Designing a small binder for fructose-bisphosphatase

A glutamate stands out at this site, a charged side chain among valine, proline, methionine and tyrosine neighbours. It belongs to the target, fructose-bisphosphatase from a bilaterian animal, and the sequence here may be just one domain of that enzyme. Nothing was measured at the bench: all the structures and all the changes in binding come from computation.

The target: MCAGYALYGSATMVVLSLGQGVNGFMYDPAVGEFLLTERNMRIKPRGKIYSINEGYDMFWDDATREYVNNKKRPKDGTSPYGARYIGSMVADVHRTICYGGIFMYPATSEAPKGKLRLMYEGNPMAYIMEQACGAATDGHRRILVIVPENIHKKCSVFMGSKEDVADVMELYKKYSS

The starting design, a minibinder of 77 residues: GDIVIRLDPDGLIVMFSDEELKELKELIKEGKDDAYVPFAKKIAKSADDDDDDDDKKEKKEKAIESILQALKKLLNS

This is the structural model for those sequences.
Amino acid sequence: MCAGYALYGSATMVVLSLGQGVNGFMYDPAVGEFLLTERNMRIKPRGKIYSINEGYDMFWDDATREYVNNKKRPKDGTSPYGARYIGSMVADVHRTICYGGIFMYPATSEAPKGKLRLMYEGNPMAYIMEQACGAATDGHRRILVIVPENIHKKCSVFMGSKEDVADVMELYKKYSS
Amino acid sequence: GDIVIRLDPDGLIVMFSDEELKELKELIKEGKDDAYVPFAKKIAKSADDDDDDDDKKEKKEKAIESILQALKKLLNS
């Protein structure tokens, strides 16, 4: 099993996992080759960044809304999280691996099954997240254990630092009981 | 089972089965630097969308070639 992504920004990056961790490569135009620039990438257990399209906040469920409110207005005296959302899943996920935090693309009342496809976006990024010592959930279970009924299956996506993802799962438990 | 997965504008997401990975490992053992170009085209072709224009198809092929070049470096290290 191999999962990866290519990211085309100010530099060209490739990130890969063969099931033994995550490695990053940067294209060097002077050499004409990809060079290994990040060996054994690991996402820290808790970040300080949340990432979600807040333009759809009126359609969020209660768990998603409470999670974001807690990061904007923490009740425990800690500092609020920063908000970052590029709007490209590859870019937002890459930032999340590098700096920690959580990327979220939840199901909403407007798209109750979610918008991201399990087979095309969810699974490969969830594989990379877990291989980098992060986590990836649909709110209720690990994305990687979801058995799709077809290739078009969509899902909610919450992925990133283990502790940030665990906080989302606790809120989904709260609103399921 | 062999799934190549794509996403657009700032990048590409991919996932290879064990069968595709085994095929690539065999090509790399043969030591031919451009042996992965036909393999990349096969993967890109299997992942075509009906609405892809020529520019999107070229970006997909280049992205897969980039991933295979990096994968070759990882497997040889």

In the starting model, the binder's second strand pairs with a target strand, backbone to backbone, at the target's Cys2, Gly4 and Ala6. Binder Ile13 and Met15 reach toward a helical region that holds our glutamate, Glu121. The binder's third helix lies across the target's sheet, covering Val14, Leu16, Phe25 and Phe34. Each step makes one or two swaps in the current lead, the best design so far.

We begin with D10E+F16N, and computed binding goes down sharply. Binder Asp10 had a backbone hydrogen bond to target Tyr8 and touched Ser88, while binder Phe16 paired with target Cys2 and rested against it. The variant cannot be placed reliably on the target. Trading a large hydrophobic ring for a small amide may be costly, but so may lengthening the acid, and this step cannot separate them.

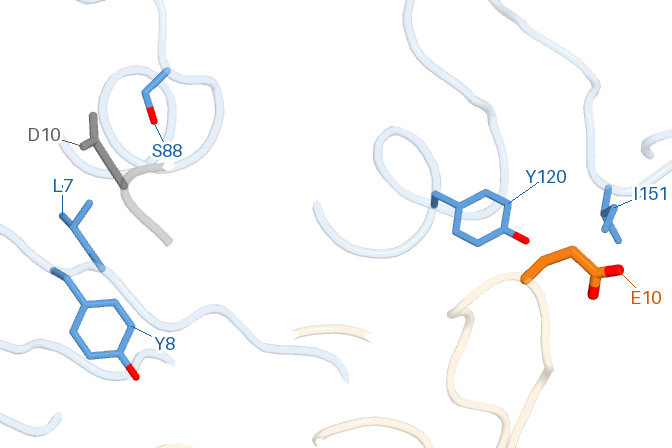
D10E, with the variant laid onto the earlier pose, shows the old side chain in gray, the new one in orange and target residues, including Tyr8 and Ser88, in blue. Here and below, any dashes link polar atoms that lie close in one sampled model; the description keeps to bonds found in a majority of the models.

A70I is predicted to destabilize the complex. Binder Ala70 sits in the third helix, against target Val14, Phe25 and Phe34, and with isoleucine there the model finds no dependable arrangement. The patch is hydrophobic, but it probably lacks room for a larger, branched side chain.

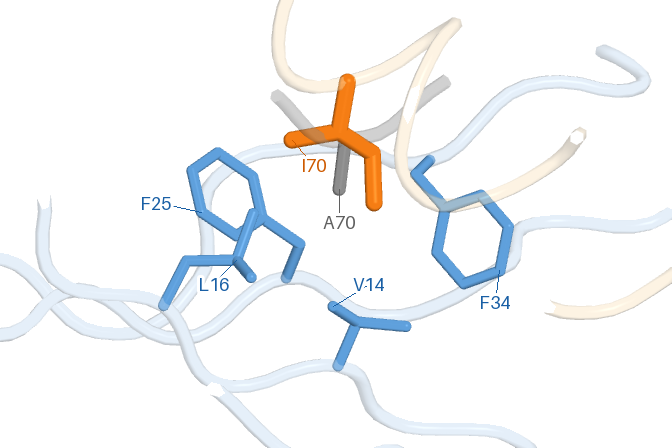
A70I is shown with target Val14, Leu16, Phe25 and Phe34.

With L12I+A63D, predicted binding is essentially unchanged. Binder Ile12 keeps the backbone bond to target Ala6 and now also leans on that residue. Binder Asp63 preserves the alanine's contact with target Tyr8 and adds a hydrogen bond to it. The extra contacts bring no net benefit, so the starting design remains the current lead.

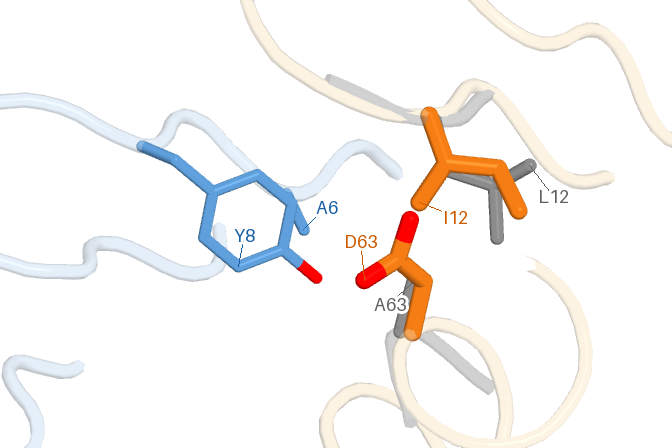
L12I+A63D appears beside target Ala6 and Tyr8.

V14L comes out ahead in the prediction. This residue of the binder's second strand keeps its backbone bond to target Gly4, though the valine's packing against that glycine disappears. Leucine is larger and branches farther from the backbone, but the contacts do not explain the gain. We carry Leu14 forward.

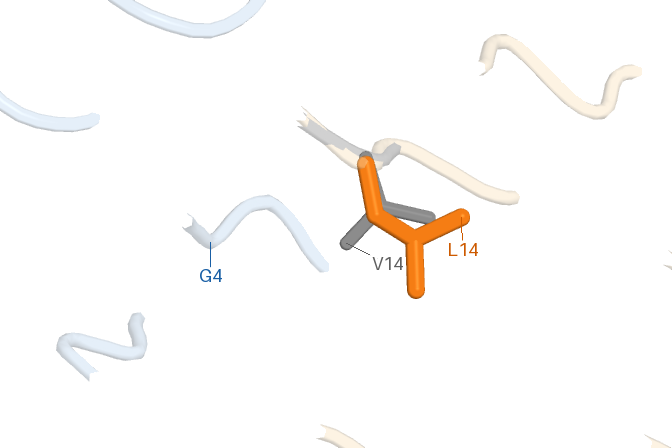
V14L is drawn with target Gly4.

Next is I13K+D18E, which is predicted to bind far more weakly. Binder Ile13 was nestled among target Val90, Glu121, Pro124 and Met125, and binder Asp18, in the first helix, hydrogen-bonded to the backbone of target Met1. No trustworthy placement emerges for the variant. Even with a glutamate nearby, a lysine probably pays heavily to enter such a nonpolar pocket, although the swap at 18 may contribute.

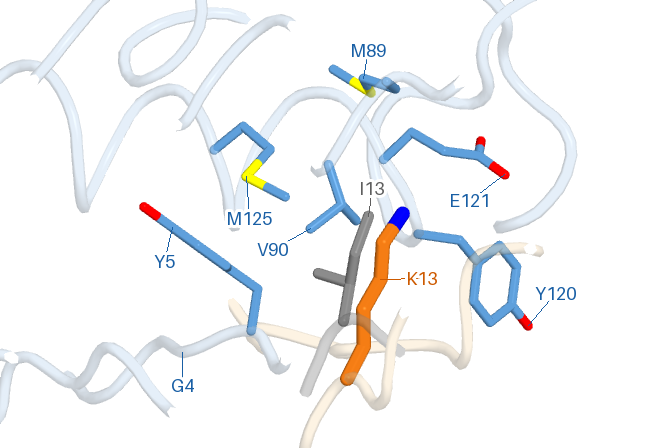
I13K is shown among target residues including Val90, Tyr120, Glu121 and Met125.

R6K+Q69R is predicted to stabilize the complex. On the binder's first strand, Lys6 retains the arginine's salt bridge to target Glu121 and its contact with Tyr120, and in this model it avoids a close approach to the target's positive Arg117. On the third helix, Arg69 stays against target Phe34 and adds a hydrogen bond to the backbone of target Gly32. Less repulsion or the new bond could account for the gain. Both swaps join the current lead.

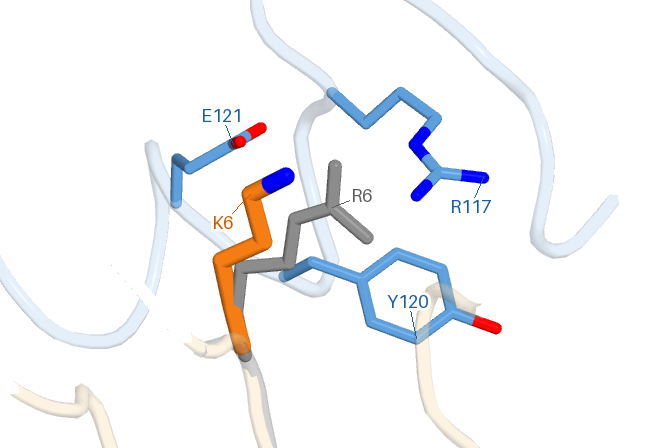
R6K appears with target Arg117, Tyr120 and Glu121.

After A47V, predicted binding is weaker. Neither alanine nor valine at this binder loop position makes lasting contact with the target. Elsewhere, binder Ser66 loses a hydrogen bond to target Tyr8, while binder Val4 and Leu75 gain packing. The effect seems indirect, with no clear cause in the contacts, and Ala47 stays.

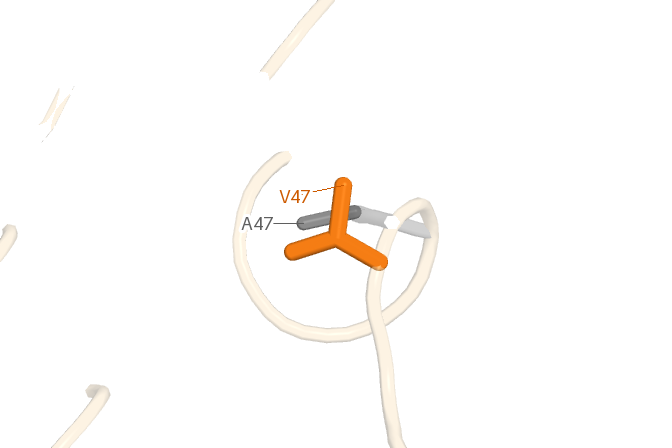
A47V is shown with no target residue near enough to draw.

For I5V+F16M, computed binding goes up. Binder position 5 only grazes target Tyr120, before and after. Binder Met16 keeps the backbone bond to target Cys2 without the packing the ring supplied, so strand pairing here needs no aromatic residue. On the first strand, Val4 regains contact with target Tyr120, and Asp8 gains a hydrogen bond to the backbone of target Val90. That strand may be settling more favourably, though neither swap can be credited alone. We keep both.

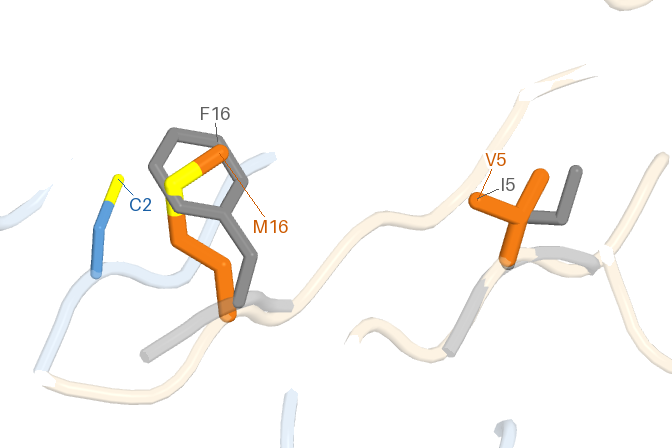
I5V+F16M is drawn with target Cys2.

L12I, now on its own, comes out far behind in the prediction. As before, the isoleucine holds the backbone bond to target Ala6 and adds packing there. But binder Ala63 loses both its backbone hydrogen bond and its packing with target Tyr8, and binder Leu74 parts from target Leu16. Branching close to the strand's backbone may displace the third helix. The swap did no net harm alongside A63D in the starting design, so its cost appears to depend on its surroundings.

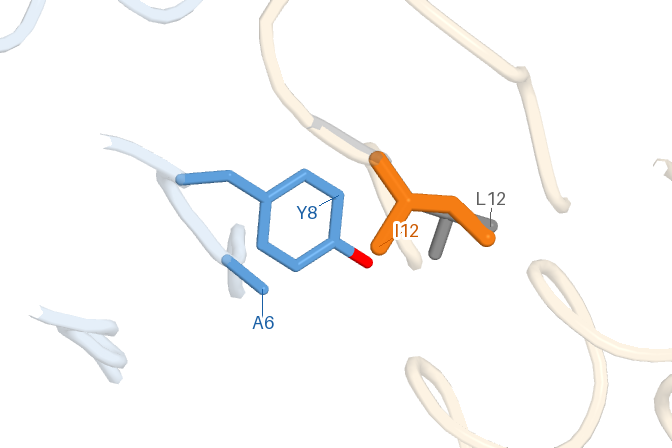
L12I is shown next to target Ala6 and Tyr8.

The D8Y+S66T variant is predicted to bind more weakly. Binder Asp8 hydrogen-bonds to target Ser88 and to the backbone of Met89 and Val90, at the start of a helix, where exposed amide groups generally suit a small acid. Tyrosine gives up those bonds, keeps touching Val90 and bonds to target Glu121 instead. Binder Thr66 meets target Phe34 just as serine did. That makes position 8 the likelier cause, though it is not isolated.

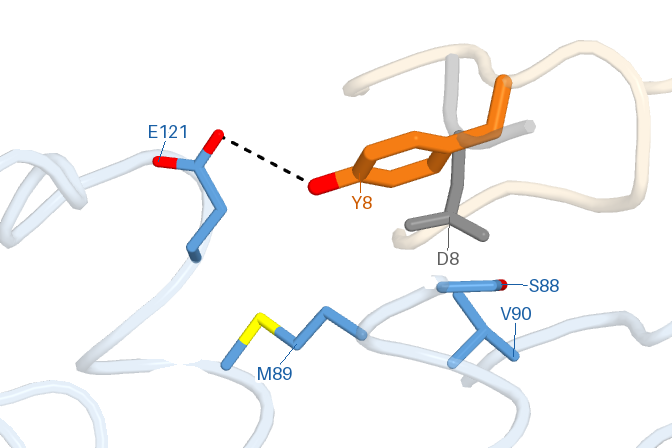
D8Y appears with target Ser88, Met89, Val90 and Glu121.

Combine D8Y+L12I, and computed binding goes down. Binder Tyr8 again exchanges the aspartate's bonds for one to target Glu121, Ile12 again touches target Ala6, and binder Ala63 loses its backbone bond to target Tyr8. The drop is milder than with L12I alone, a reminder that a second swap can soften the effect of the first.

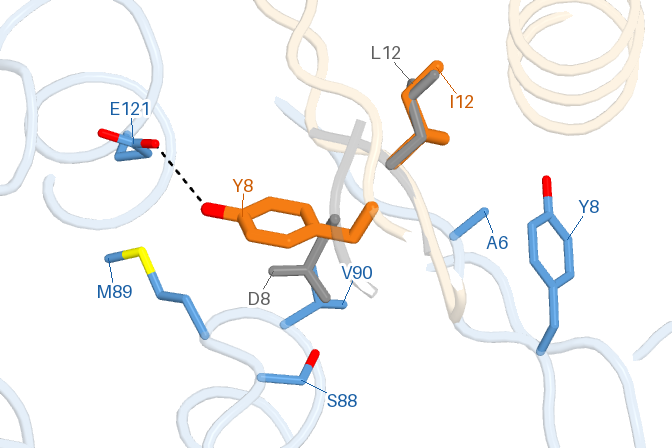
D8Y+L12I is shown with target residues including Ala6, Tyr8, Ser88 and Glu121.

M15S+D48V is predicted to destabilize the complex severely. From the second strand, binder Met15 spans target Met1, Ala3, Asn123, Pro124 and Tyr127, whereas serine reaches only Ala3 and Pro124. Binder position 48 lies in a loop with no persistent target contact in either form. The simplest inference is that a short polar side chain leaves the methionine's space unfilled, although the loop swap could act indirectly.

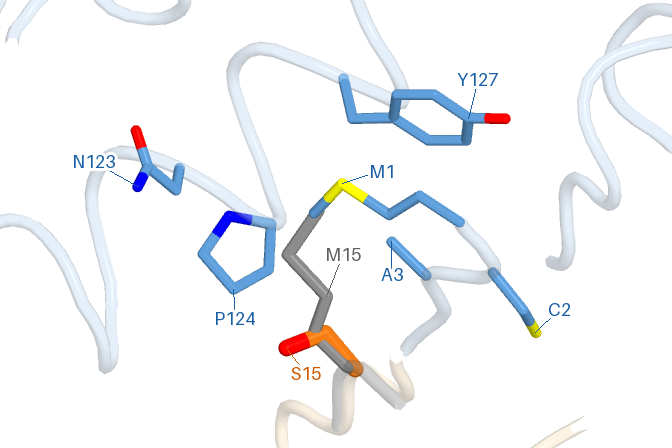
M15S is drawn among target residues including Met1, Ala3, Asn123, Pro124 and Tyr127.

L74Y comes out about level in the prediction. On the third helix, tyrosine keeps the leucine's contacts with target Leu18 and Phe25 but loses Leu16. Meanwhile, the salt bridge to target Glu33 passes from binder Lys73 to binder Arg69. This part of the interface seems able to accommodate a ring without profiting from it, and the current lead keeps Leu74.

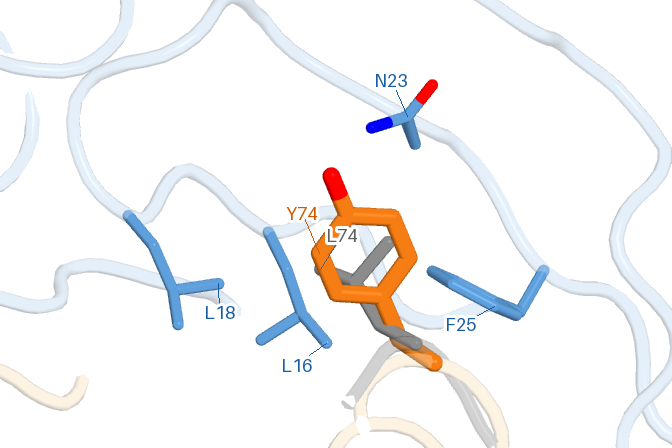
L74Y appears beside target Leu16, Leu18, Asn23 and Phe25.

With D8R+D10A, predicted binding is much weaker. Binder Arg8 forms a salt bridge to target Glu121 but abandons the hydrogen bonds to Ser88, Met89 and Val90. Binder Ala10 keeps its backbone bond to target Tyr8, yet both it and binder Pro9 lose touch with target Ser88. The new salt bridge apparently cannot make up for removing both acids from this corner.

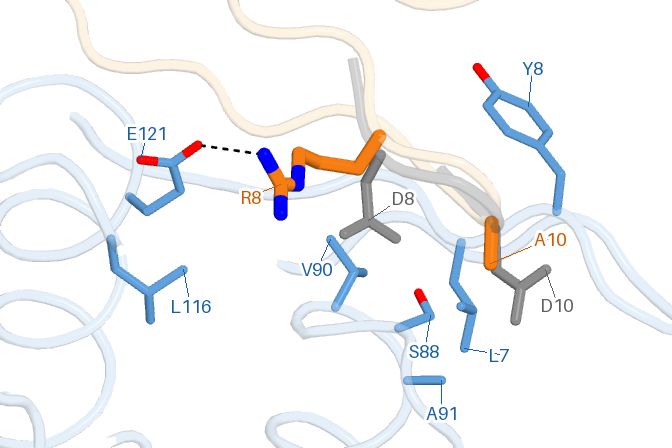
D8R+D10A is shown with target residues including Tyr8, Ser88, Val90 and Glu121.

V4T+D8E leaves computed binding about where it was. Binder Glu8 still touches target Val90, but it loses the aspartate's hydrogen bonds and sits near the similarly charged target Glu121. Binder Thr4 stays on target Tyr120, adds contact with Met119 and bonds to that residue's backbone, while binder Asp10 picks up a hydrogen bond to target Ser88. Gains and losses may cancel, so Asp8 is not indispensable in every setting. Neither swap is kept.

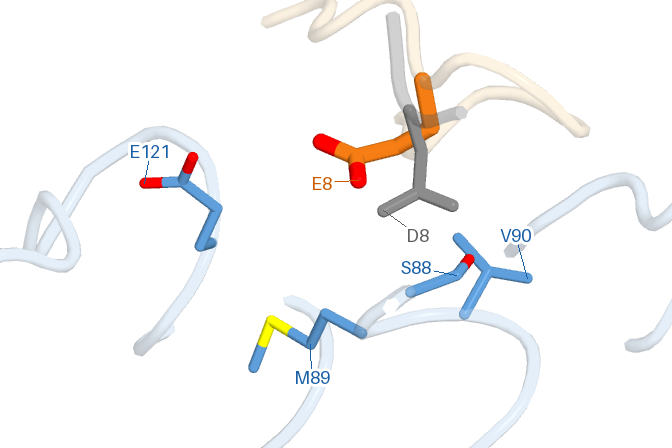
D8E is drawn with target Ser88, Met89, Val90 and Glu121.

K73V makes no appreciable difference to predicted binding. The binder's lysine formed a salt bridge with target Glu33, and valine instead lies against target Phe25 and Phe34. Hydrophobic contact seems a fair exchange for the charge pair at this helix position. The current lead is unchanged.

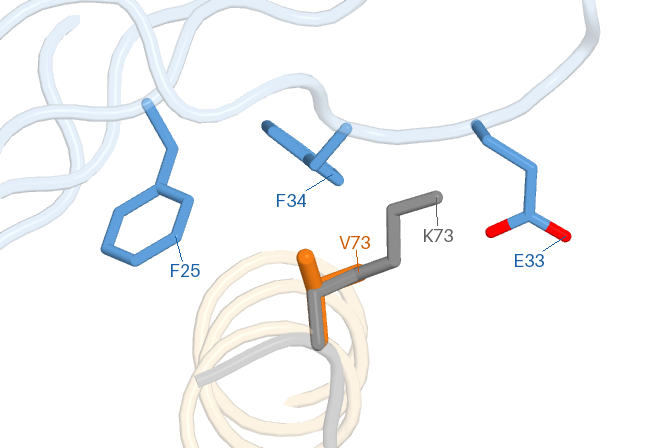
K73V appears with target Phe25, Glu33 and Phe34.

The V4L+L74M variant is predicted to bind about as tightly as the current lead. Binder Leu4 reaches target Met119 as well as Tyr120, and binder Met74 adds target Asn123 to Leu16, Leu18 and Phe25. Binder Met15, however, slips off target Ala3. Longer hydrophobic side chains seem tolerated at both positions, and we carry neither forward.

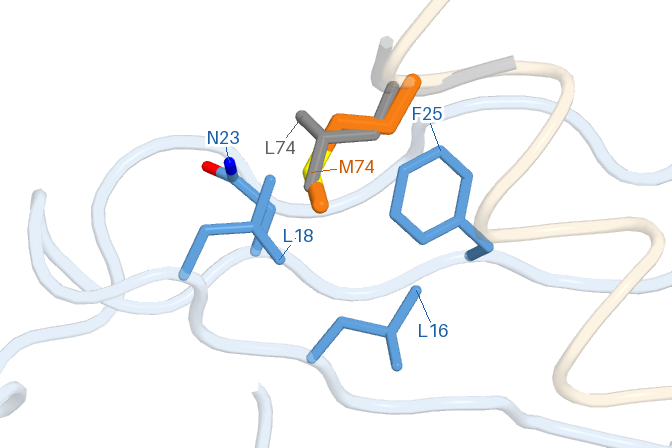
L74M is shown beside target Leu16, Leu18, Asn23 and Phe25.

I13L+I67K falls far behind in the prediction. Binder Ile13 filled the pocket at target Val90, Glu121, Pro124 and Met125, and binder Ile67, on the third helix, covered target Tyr5, Ala6 and Val14. The variant has no reliable bound structure to inspect. Burying a lysine against the sheet is a plausible cause, but leucine's different shape at 13 could also matter.

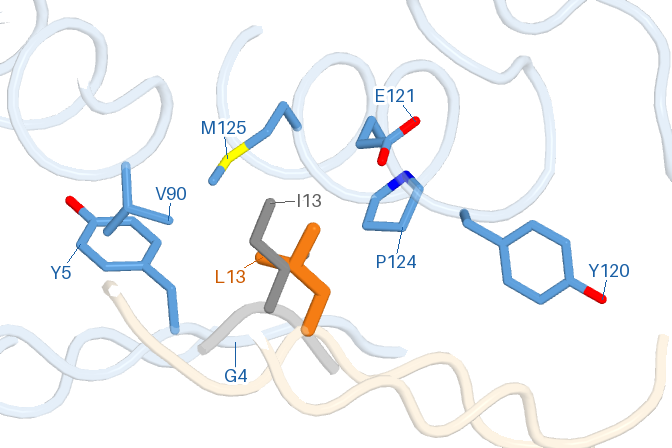
I13L is drawn among target residues including Val90, Glu121, Pro124 and Met125.

The best design overall therefore carries I5V+R6K+V14L+F16M+Q69R. It is predicted to bind far more tightly than the starting design, and its interface is modelled with confidence.

Its sequence: GDIVVKLDPDGLILMMSDEELKELKELIKEGKDDAYVPFAKKIAKSADDDDDDDDKKEKKEKAIESILRALKKLLNS

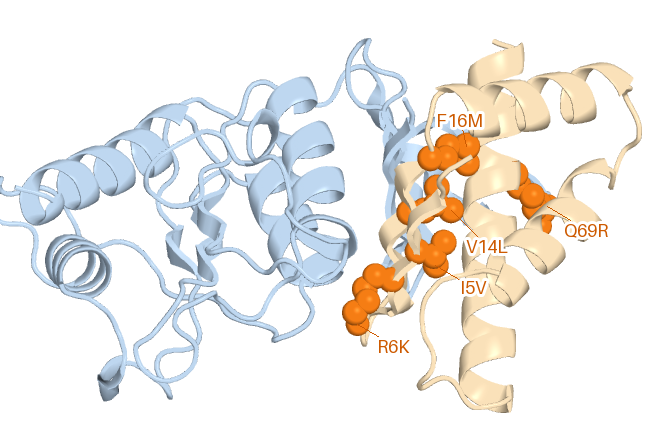
The whole final complex shows the target in pale blue and the binder in pale orange, with side chains that differ from the start as orange spheres.

So what does this target want? The predictions favor a binder whose backbone at positions 10, 12, 14 and 16 pairs with target Tyr8, Ala6, Gly4 and Cys2. Leucine is preferred to valine at 14 and, in the final setting, to isoleucine at 12, and methionine serves at 16. Between them, hydrophobic Ile13 and long Met15 fill the space against the target's helices.

Around target Glu121, the favored design uses binder Lys6 for a salt bridge, although target Arg117 is again close to it in the final model. Binder Asp8 and Asp10 engage the region around target Ser88. On the third helix, the predictions favor small Ala70, with hydrophobic Ile67, Leu71 and Leu74 covering the sheet and Arg69 reaching the backbone of target Gly32. Binder positions 4, 73 and 74 accept some variety.

The predictions argue against extra bulk at binder position 70. With less certainty, because those swaps came in pairs, they also argue against lysine at 13 or 67, short polar residues at 15 or 16, and tyrosine or arginine at 8. Above all, they favor preserving the fit of strand and helix together, since a contact gained in one place can come with losses in another.